# Mutating a helical minibinder against the nucleoid-associated protein ENK18_23925

A lone tyrosine sits in a loop of ENK18_23925, a nucleoid-associated protein from Myxococcia, and offers a binder a broad aromatic face. The rest of the site combines hydrophobic strands with helices that carry both nonpolar and charged side chains.

Target sequence: MDFDPNNLGGLGALLGGVQQKVQDMKARAAATQCTGEAGGGLVKVTLTGDYQVHAIEIGEGAMDDRELLEDLIRAAMAESLRQVQDQMKASMAELTGGLPIPPGLLPF

Starting minibinder, 81 residues: MSESLLKKLFLKIMSEMQKKAKKLFKKVLKRTLNKTSGDGYDDDEVDEIVDRVMETFDPEMKKIQKEFEDFLDDLDDDDDD

The binder's first helix meets that tyrosine, target Y51, and continues across target V53, I56 and I58. Its second helix follows the target from R66 to M92. Each candidate mutates the running best and is compared with it. All structures and outcomes here are predictions, with no measurements behind them.

## L24F, F25L and F57K

The candidate combining L24F and F25L in the first helix with F57K in the second ranks far worse. Binder F24 keeps target Q52 but loses V53, while the smaller L25 retains target V53, I56 and M77 but no longer reaches V45. Binder F57 lies against target M77, whereas lysine finds no stable partner. Thinner hydrophobic packing probably explains the drop, although no single mutation can be blamed.

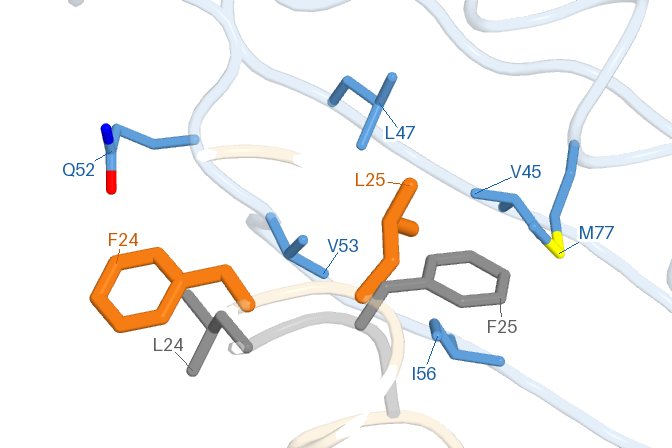
F25L and L24F near target V45, Q52, V53, I56 and M77, with old side chains in gray, new ones in orange and target residues in blue. Throughout, dashed lines are the polar contacts of just the one model drawn; some don't hold up in repeat predictions, and the text doesn't count them.

## I64A

I64A, in the second helix, leaves the ranking about the same. Isoleucine rests against target L81 and Q85, whereas alanine only grazes Q85. The bulk of this side chain appears dispensable, but the starting design remains the running best.

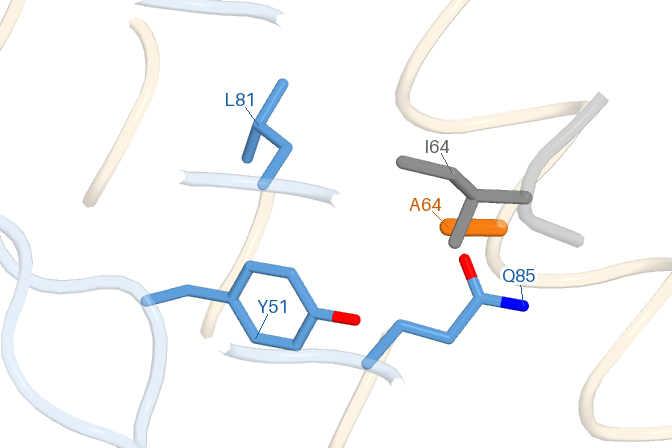
I64A beside target Y51, L81 and Q85.

## M17N

With M17N in the first helix, the candidate ranks level with the running best. Methionine lies against target D50 and Y51. Asparagine gives up Y51 but hydrogen-bonds to the backbone of D50 and adds a backbone hydrogen bond with target Q52. These polar contacts may compensate for the lost packing, and the mutation is not kept.

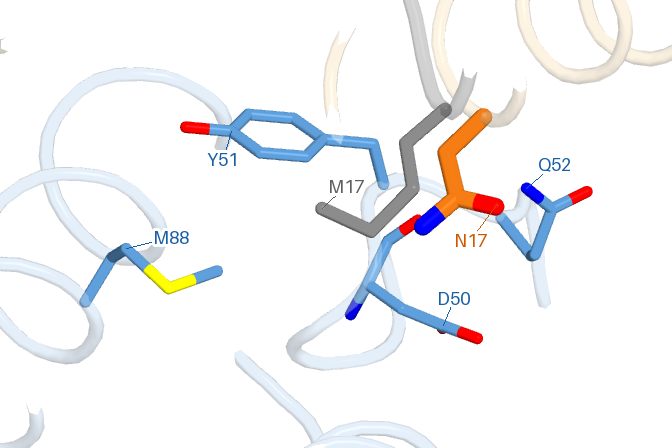
M17N with target D50, Y51, Q52 and M88.

## E45D

Shortening an acidic side chain of the second helix through E45D makes no real difference to the ranking. Glutamate scarcely reaches target R66, while aspartate forms a salt bridge with it. Binder E48 already pairs with that arginine, so another carboxylate may add little.

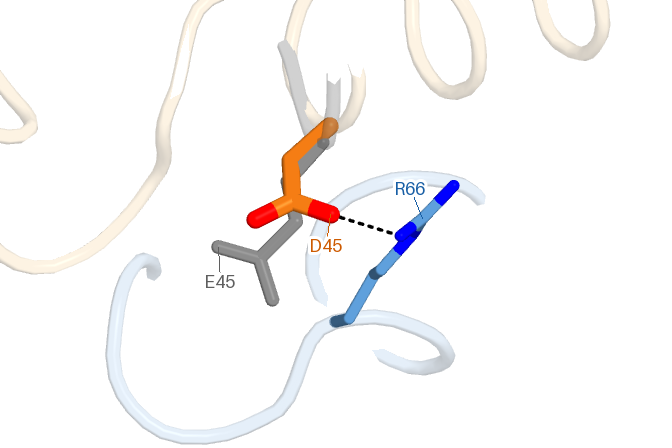
E45D next to target R66.

## L9M, K20S and I64Y

Together, L9M, K20S and I64Y rank about the same as the running best. In the first helix, position 9 shifts from target V22 to V18 and Q19, and serine replaces lysine's packing against target Q52 with a hydrogen bond. In the second, tyrosine keeps target L81 and Q85, reaches R82 and gains a backbone hydrogen bond with Q85. Taken with I64A, this suggests that position 64 accepts a wide range of sizes.

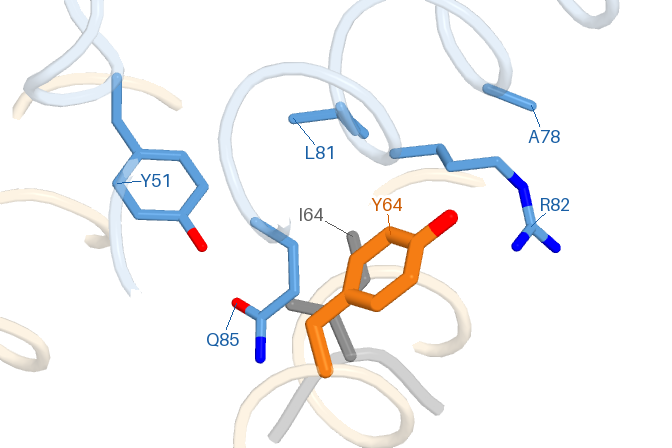
I64Y among target Y51, A78, L81, R82 and Q85.

## L72K

The ranking holds steady under L72K, late in the second helix. Leucine only brushes target M92, and lysine makes no lasting contact. A position this peripheral can probably leave a charge in solvent at little cost.

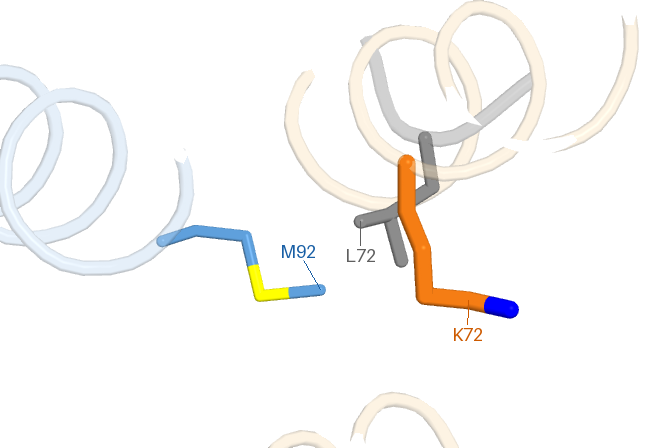
L72K near target M92.

## Y41R

Y41R, in the loop between the binder's helices, ranks on a par with the running best. Tyrosine hydrogen-bonds to the backbone of target M63 and nestles against M63, R66 and L69. Arginine maintains none of this, and binder T36 also loses target I58, although binder F68 gains target K89. The contacts do not explain why so much can be given up.

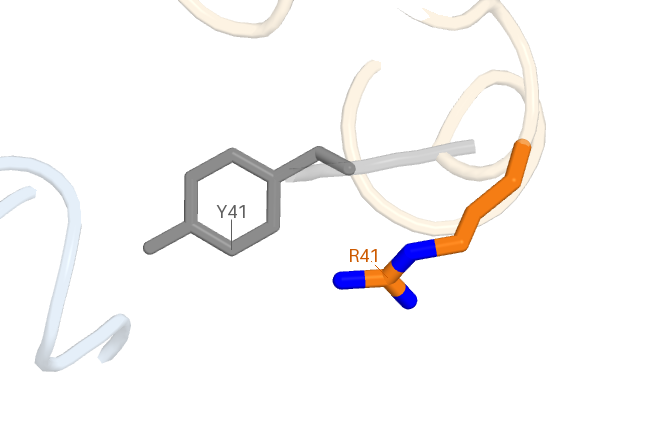
Y41R, with the old binder laid onto the new pose and no target residue close enough to be drawn.

## L29Y, I49S and F57H

Combining L29Y, I49S and F57H gives a candidate that ranks far worse. In the running best, L29 of the first helix meets target I56 and I73, while in the second helix I49 lies along target R66 and E70 and F57 covers target M77. The candidate cannot be placed reliably on the target, so its contacts are unknown. Crowding by tyrosine and the loss of nonpolar surface to serine and histidine are plausible causes, but they cannot be separated.

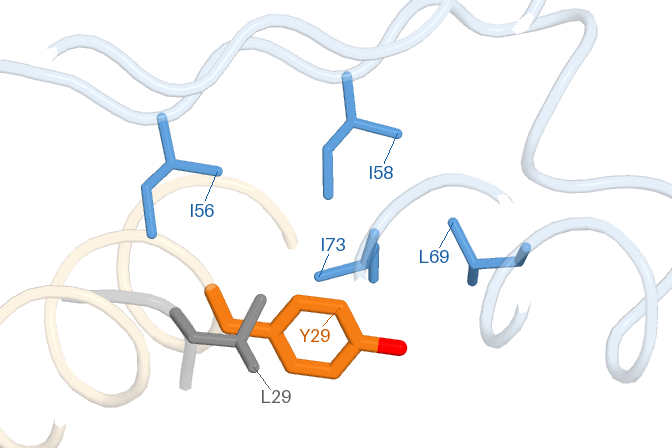
L29Y laid onto the earlier design's pose, near target I56, I58, L69 and I73.

## F71Q

F71Q, toward the end of the second helix, ranks neither better nor worse. The phenyl ring leans on target K89 and M92, whereas glutamine hydrogen-bonds to K89. Lysine offers both an aliphatic stem and a polar tip, which may be why either partner serves.

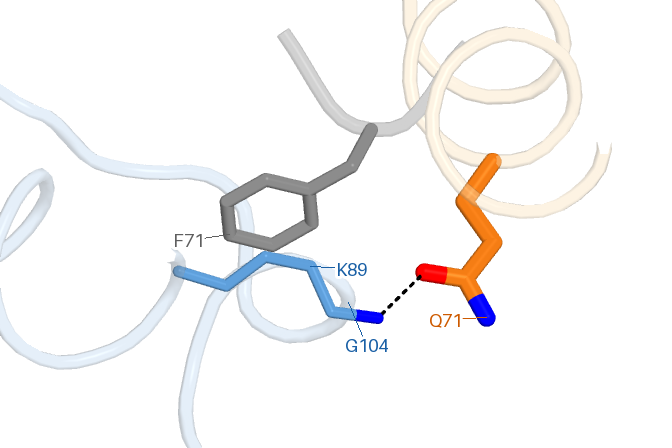
F71Q with target K89 and G104, the old binder laid onto the new pose.

## L6V

Near the start of the first helix, L6V leaves the ranking essentially unchanged. Leucine skims target V22, T96 and L99, while valine settles against V18 and L95. Elsewhere, binder F68 trades target M92 for K89. One set of modest contacts seems to stand in for another.

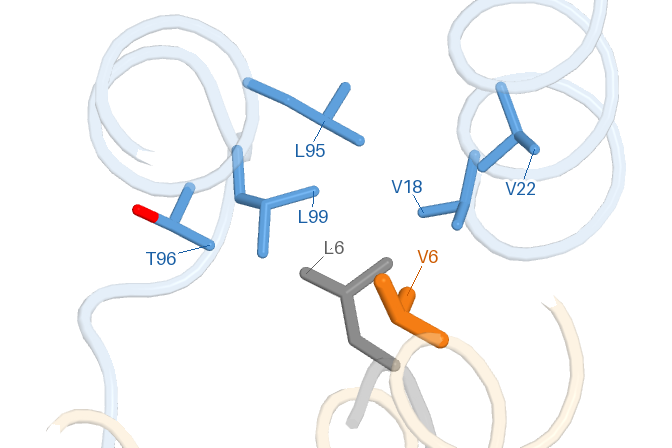
L6V among target V18, V22, L95, T96 and L99.

## T32M

The candidate carrying T32M in the first helix ranks much like the running best, which is still the starting design. Threonine touches target I56 and I58, while methionine keeps only I56. The longer, more hydrophobic side chain apparently finds nothing further to fill on this strand.

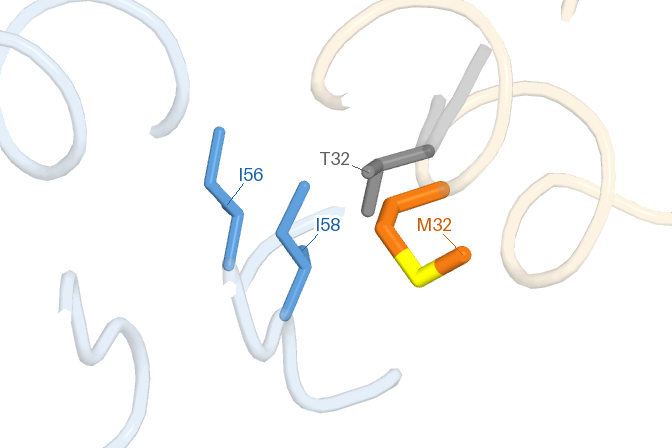
T32M beside target I56 and I58.

## L33V

L33V, in the first helix, ranks better and becomes the running best. Leucine sits against target I58 and M63, which the shorter valine only grazes. The gains appear elsewhere: binder A21 forms a backbone hydrogen bond with target Q52, binder F25 reaches target L47, and binder I49 meets target L69. A smaller side chain may let the helices settle more favorably, even as its own contacts weaken.

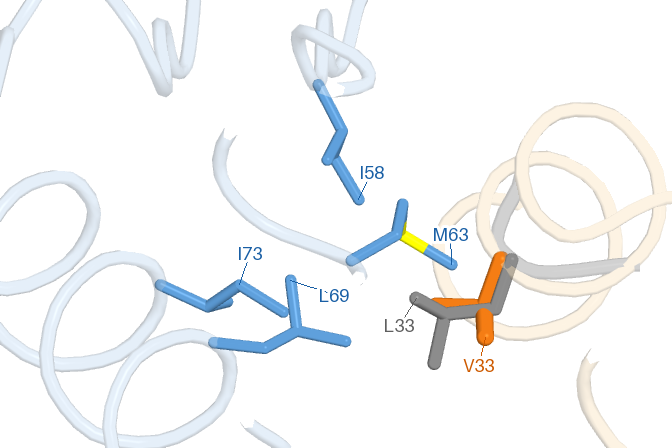
L33V with target I58, M63, L69 and I73.

## K8M, I49V and V53K

Adding K8M, I49V and V53K to the L33V design makes it rank far worse. Beforehand, binder K8 in the first helix has no stable partner. In the second, I49 meets target R66 and L69, and binder V53 fits against target E70, I73 and R74. No dependable pose emerges for the candidate. A long, charged lysine forced between target I73 and the like-charged R74 is a likely cause, but the accompanying mutations may contribute.

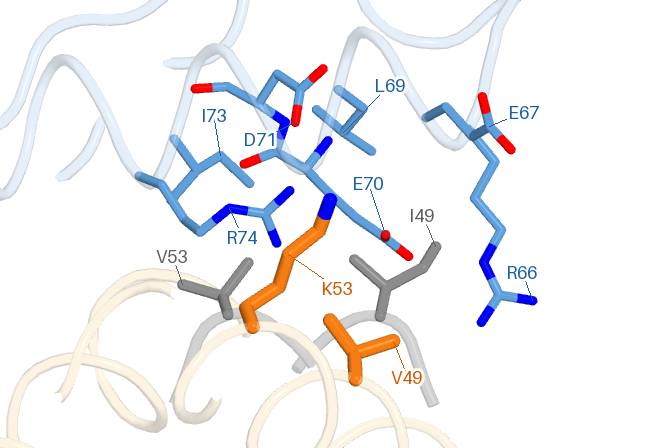
Binder V53K and I49V laid onto the earlier design's pose, near target R66, L69, E70, I73 and R74.

## E67G

Removing a side chain from the second helix with E67G hardly moves the ranking. Glutamate lies against target Q85 and hydrogen-bonds to it, whereas glycine makes only glancing contact with target Q85 and K89. The bond is probably worth little because water can satisfy the same groups.

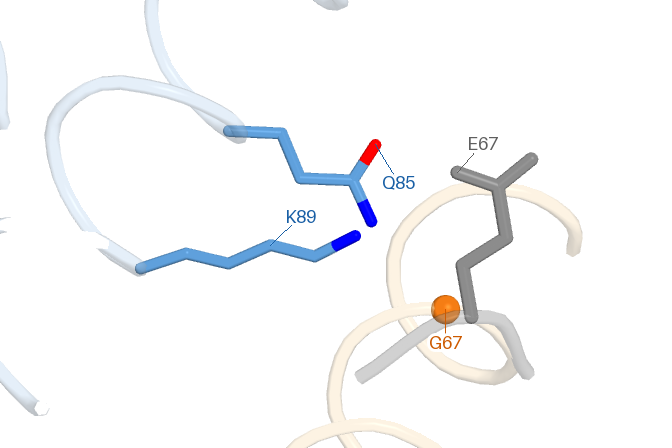
E67G near target Q85 and K89.

## M1F, E3M and S37G

M1F, E3M and S37G together rank level with the running best. At the binder's N-terminus, M1 and E3 have no steady partners, and their replacements merely brush target L14 and T96, respectively. At the far end of the first helix, position 37 skims target M63 as either serine or glycine. Added hydrophobic surface seems to earn nothing when it stays so loosely engaged.

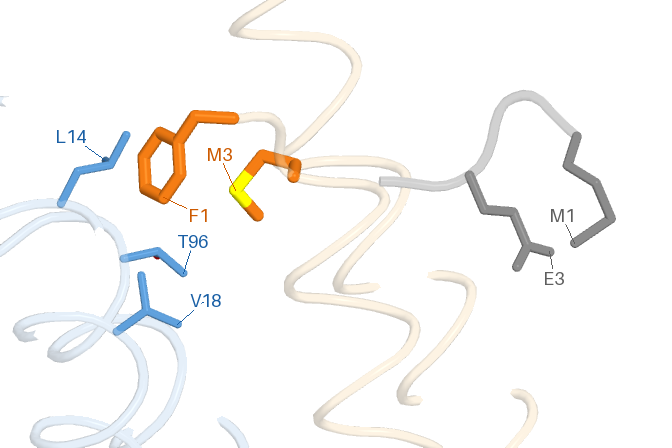
M1F and E3M with target L14, V18 and T96, the old binder laid onto the new pose.

## F68K

On its own, F68K in the second helix ranks worse. Phenylalanine presses against target M88 and M92, while lysine only grazes Q85 and M92. Binder F10 also loses target V22 and L95, and new contacts elsewhere, including binder M14 with target M88, do not make up the difference. Methionines pair well with aromatic rings, so this patch probably suits phenylalanine better than a flexible, charged chain. The L33V design remains the running best.

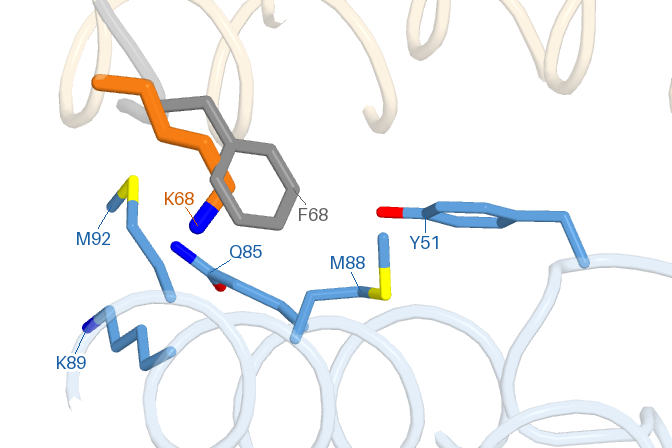
F68K among target Y51, Q85, M88, K89 and M92.

## E3G, K7G and I13E

With E3G, K7G and I13E in the first helix, the candidate ranks better, and all three mutations are kept. Binder E3 and K7 have no stable contacts, and the glycines lightly touch target T96 and M92, respectively. Glutamate at position 13 preserves isoleucine's contact with target V22 and adds a salt bridge to target K26. Nearby, binder L5 gains target V18 and binder L6 gains V18 and V22, although binder F10 loses target L95 and binder E67 loses its hydrogen bond to target Q85. The charge pair, closer seating of the helix or both could account for the improvement.

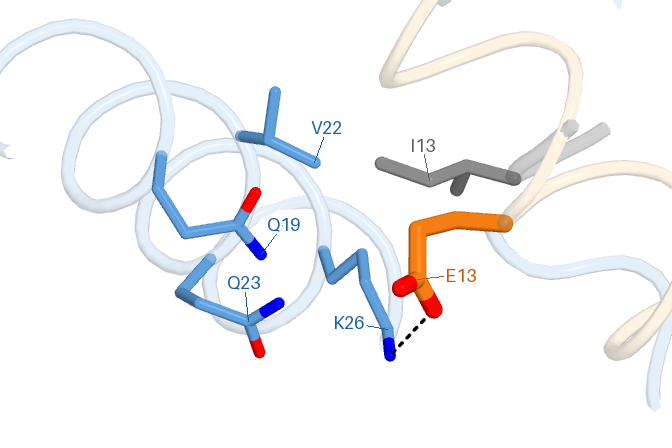
I13E beside target Q19, V22, Q23 and K26.

## E3G, K7G, I13E and L33V in the complex

The best design overall carries E3G, K7G, I13E and L33V. It ranks far better than the start, and its interface is predicted with confidence.

Final sequence: MSGSLLGKLFLKEMSEMQKKAKKLFKKVLKRTVNKTSGDGYDDDEVDEIVDRVMETFDPEMKKIQKEFEDFLDDLDDDDDD

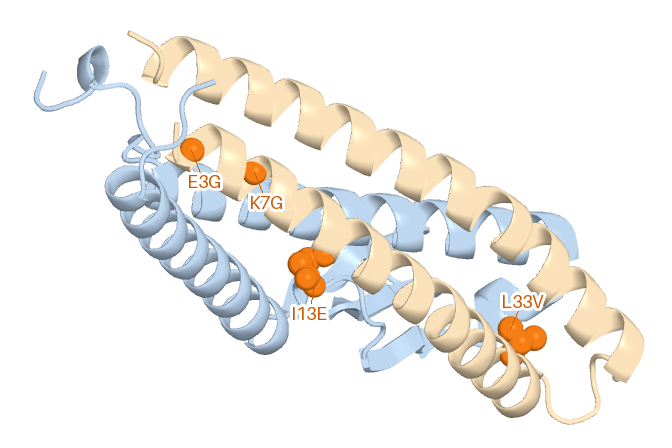
The whole final complex, with the target in pale blue, the binder in pale orange and side chains that differ from the start as orange spheres.

## What the target wants from a binder

The predictions favor an extended hydrophobic face shared between two helices. Binder M14, M17, A21 and M61 surround target Y51. Binder F25, L29 and F57 cover the patch formed by target V53, I56, I73 and M77, while binder I49 and V53 follow the target helix from R66 to R74. Aromatic residues at 25 and 57 and branched aliphatic ones at 29, 49 and 53 are the safest choices, though the evidence comes only from combined mutations. The case for phenylalanine over lysine at binder position 68, against target M88 and M92, rests on a single mutation and is more direct.

Around this core, the predictions favor a compact valine at binder position 33. They also favor, as a set, glycines at 3 and 7 and a glutamate at 13 facing target K26. Binder positions 6, 17, 32, 41, 45, 64, 67, 71 and 72 tolerate the substitutions tried, and a new hydrogen bond or salt bridge among them brings no evident gain in predicted binding. The changes to avoid are those that put charged or polar side chains into the nonpolar packing against target I73, M77, M88 and M92.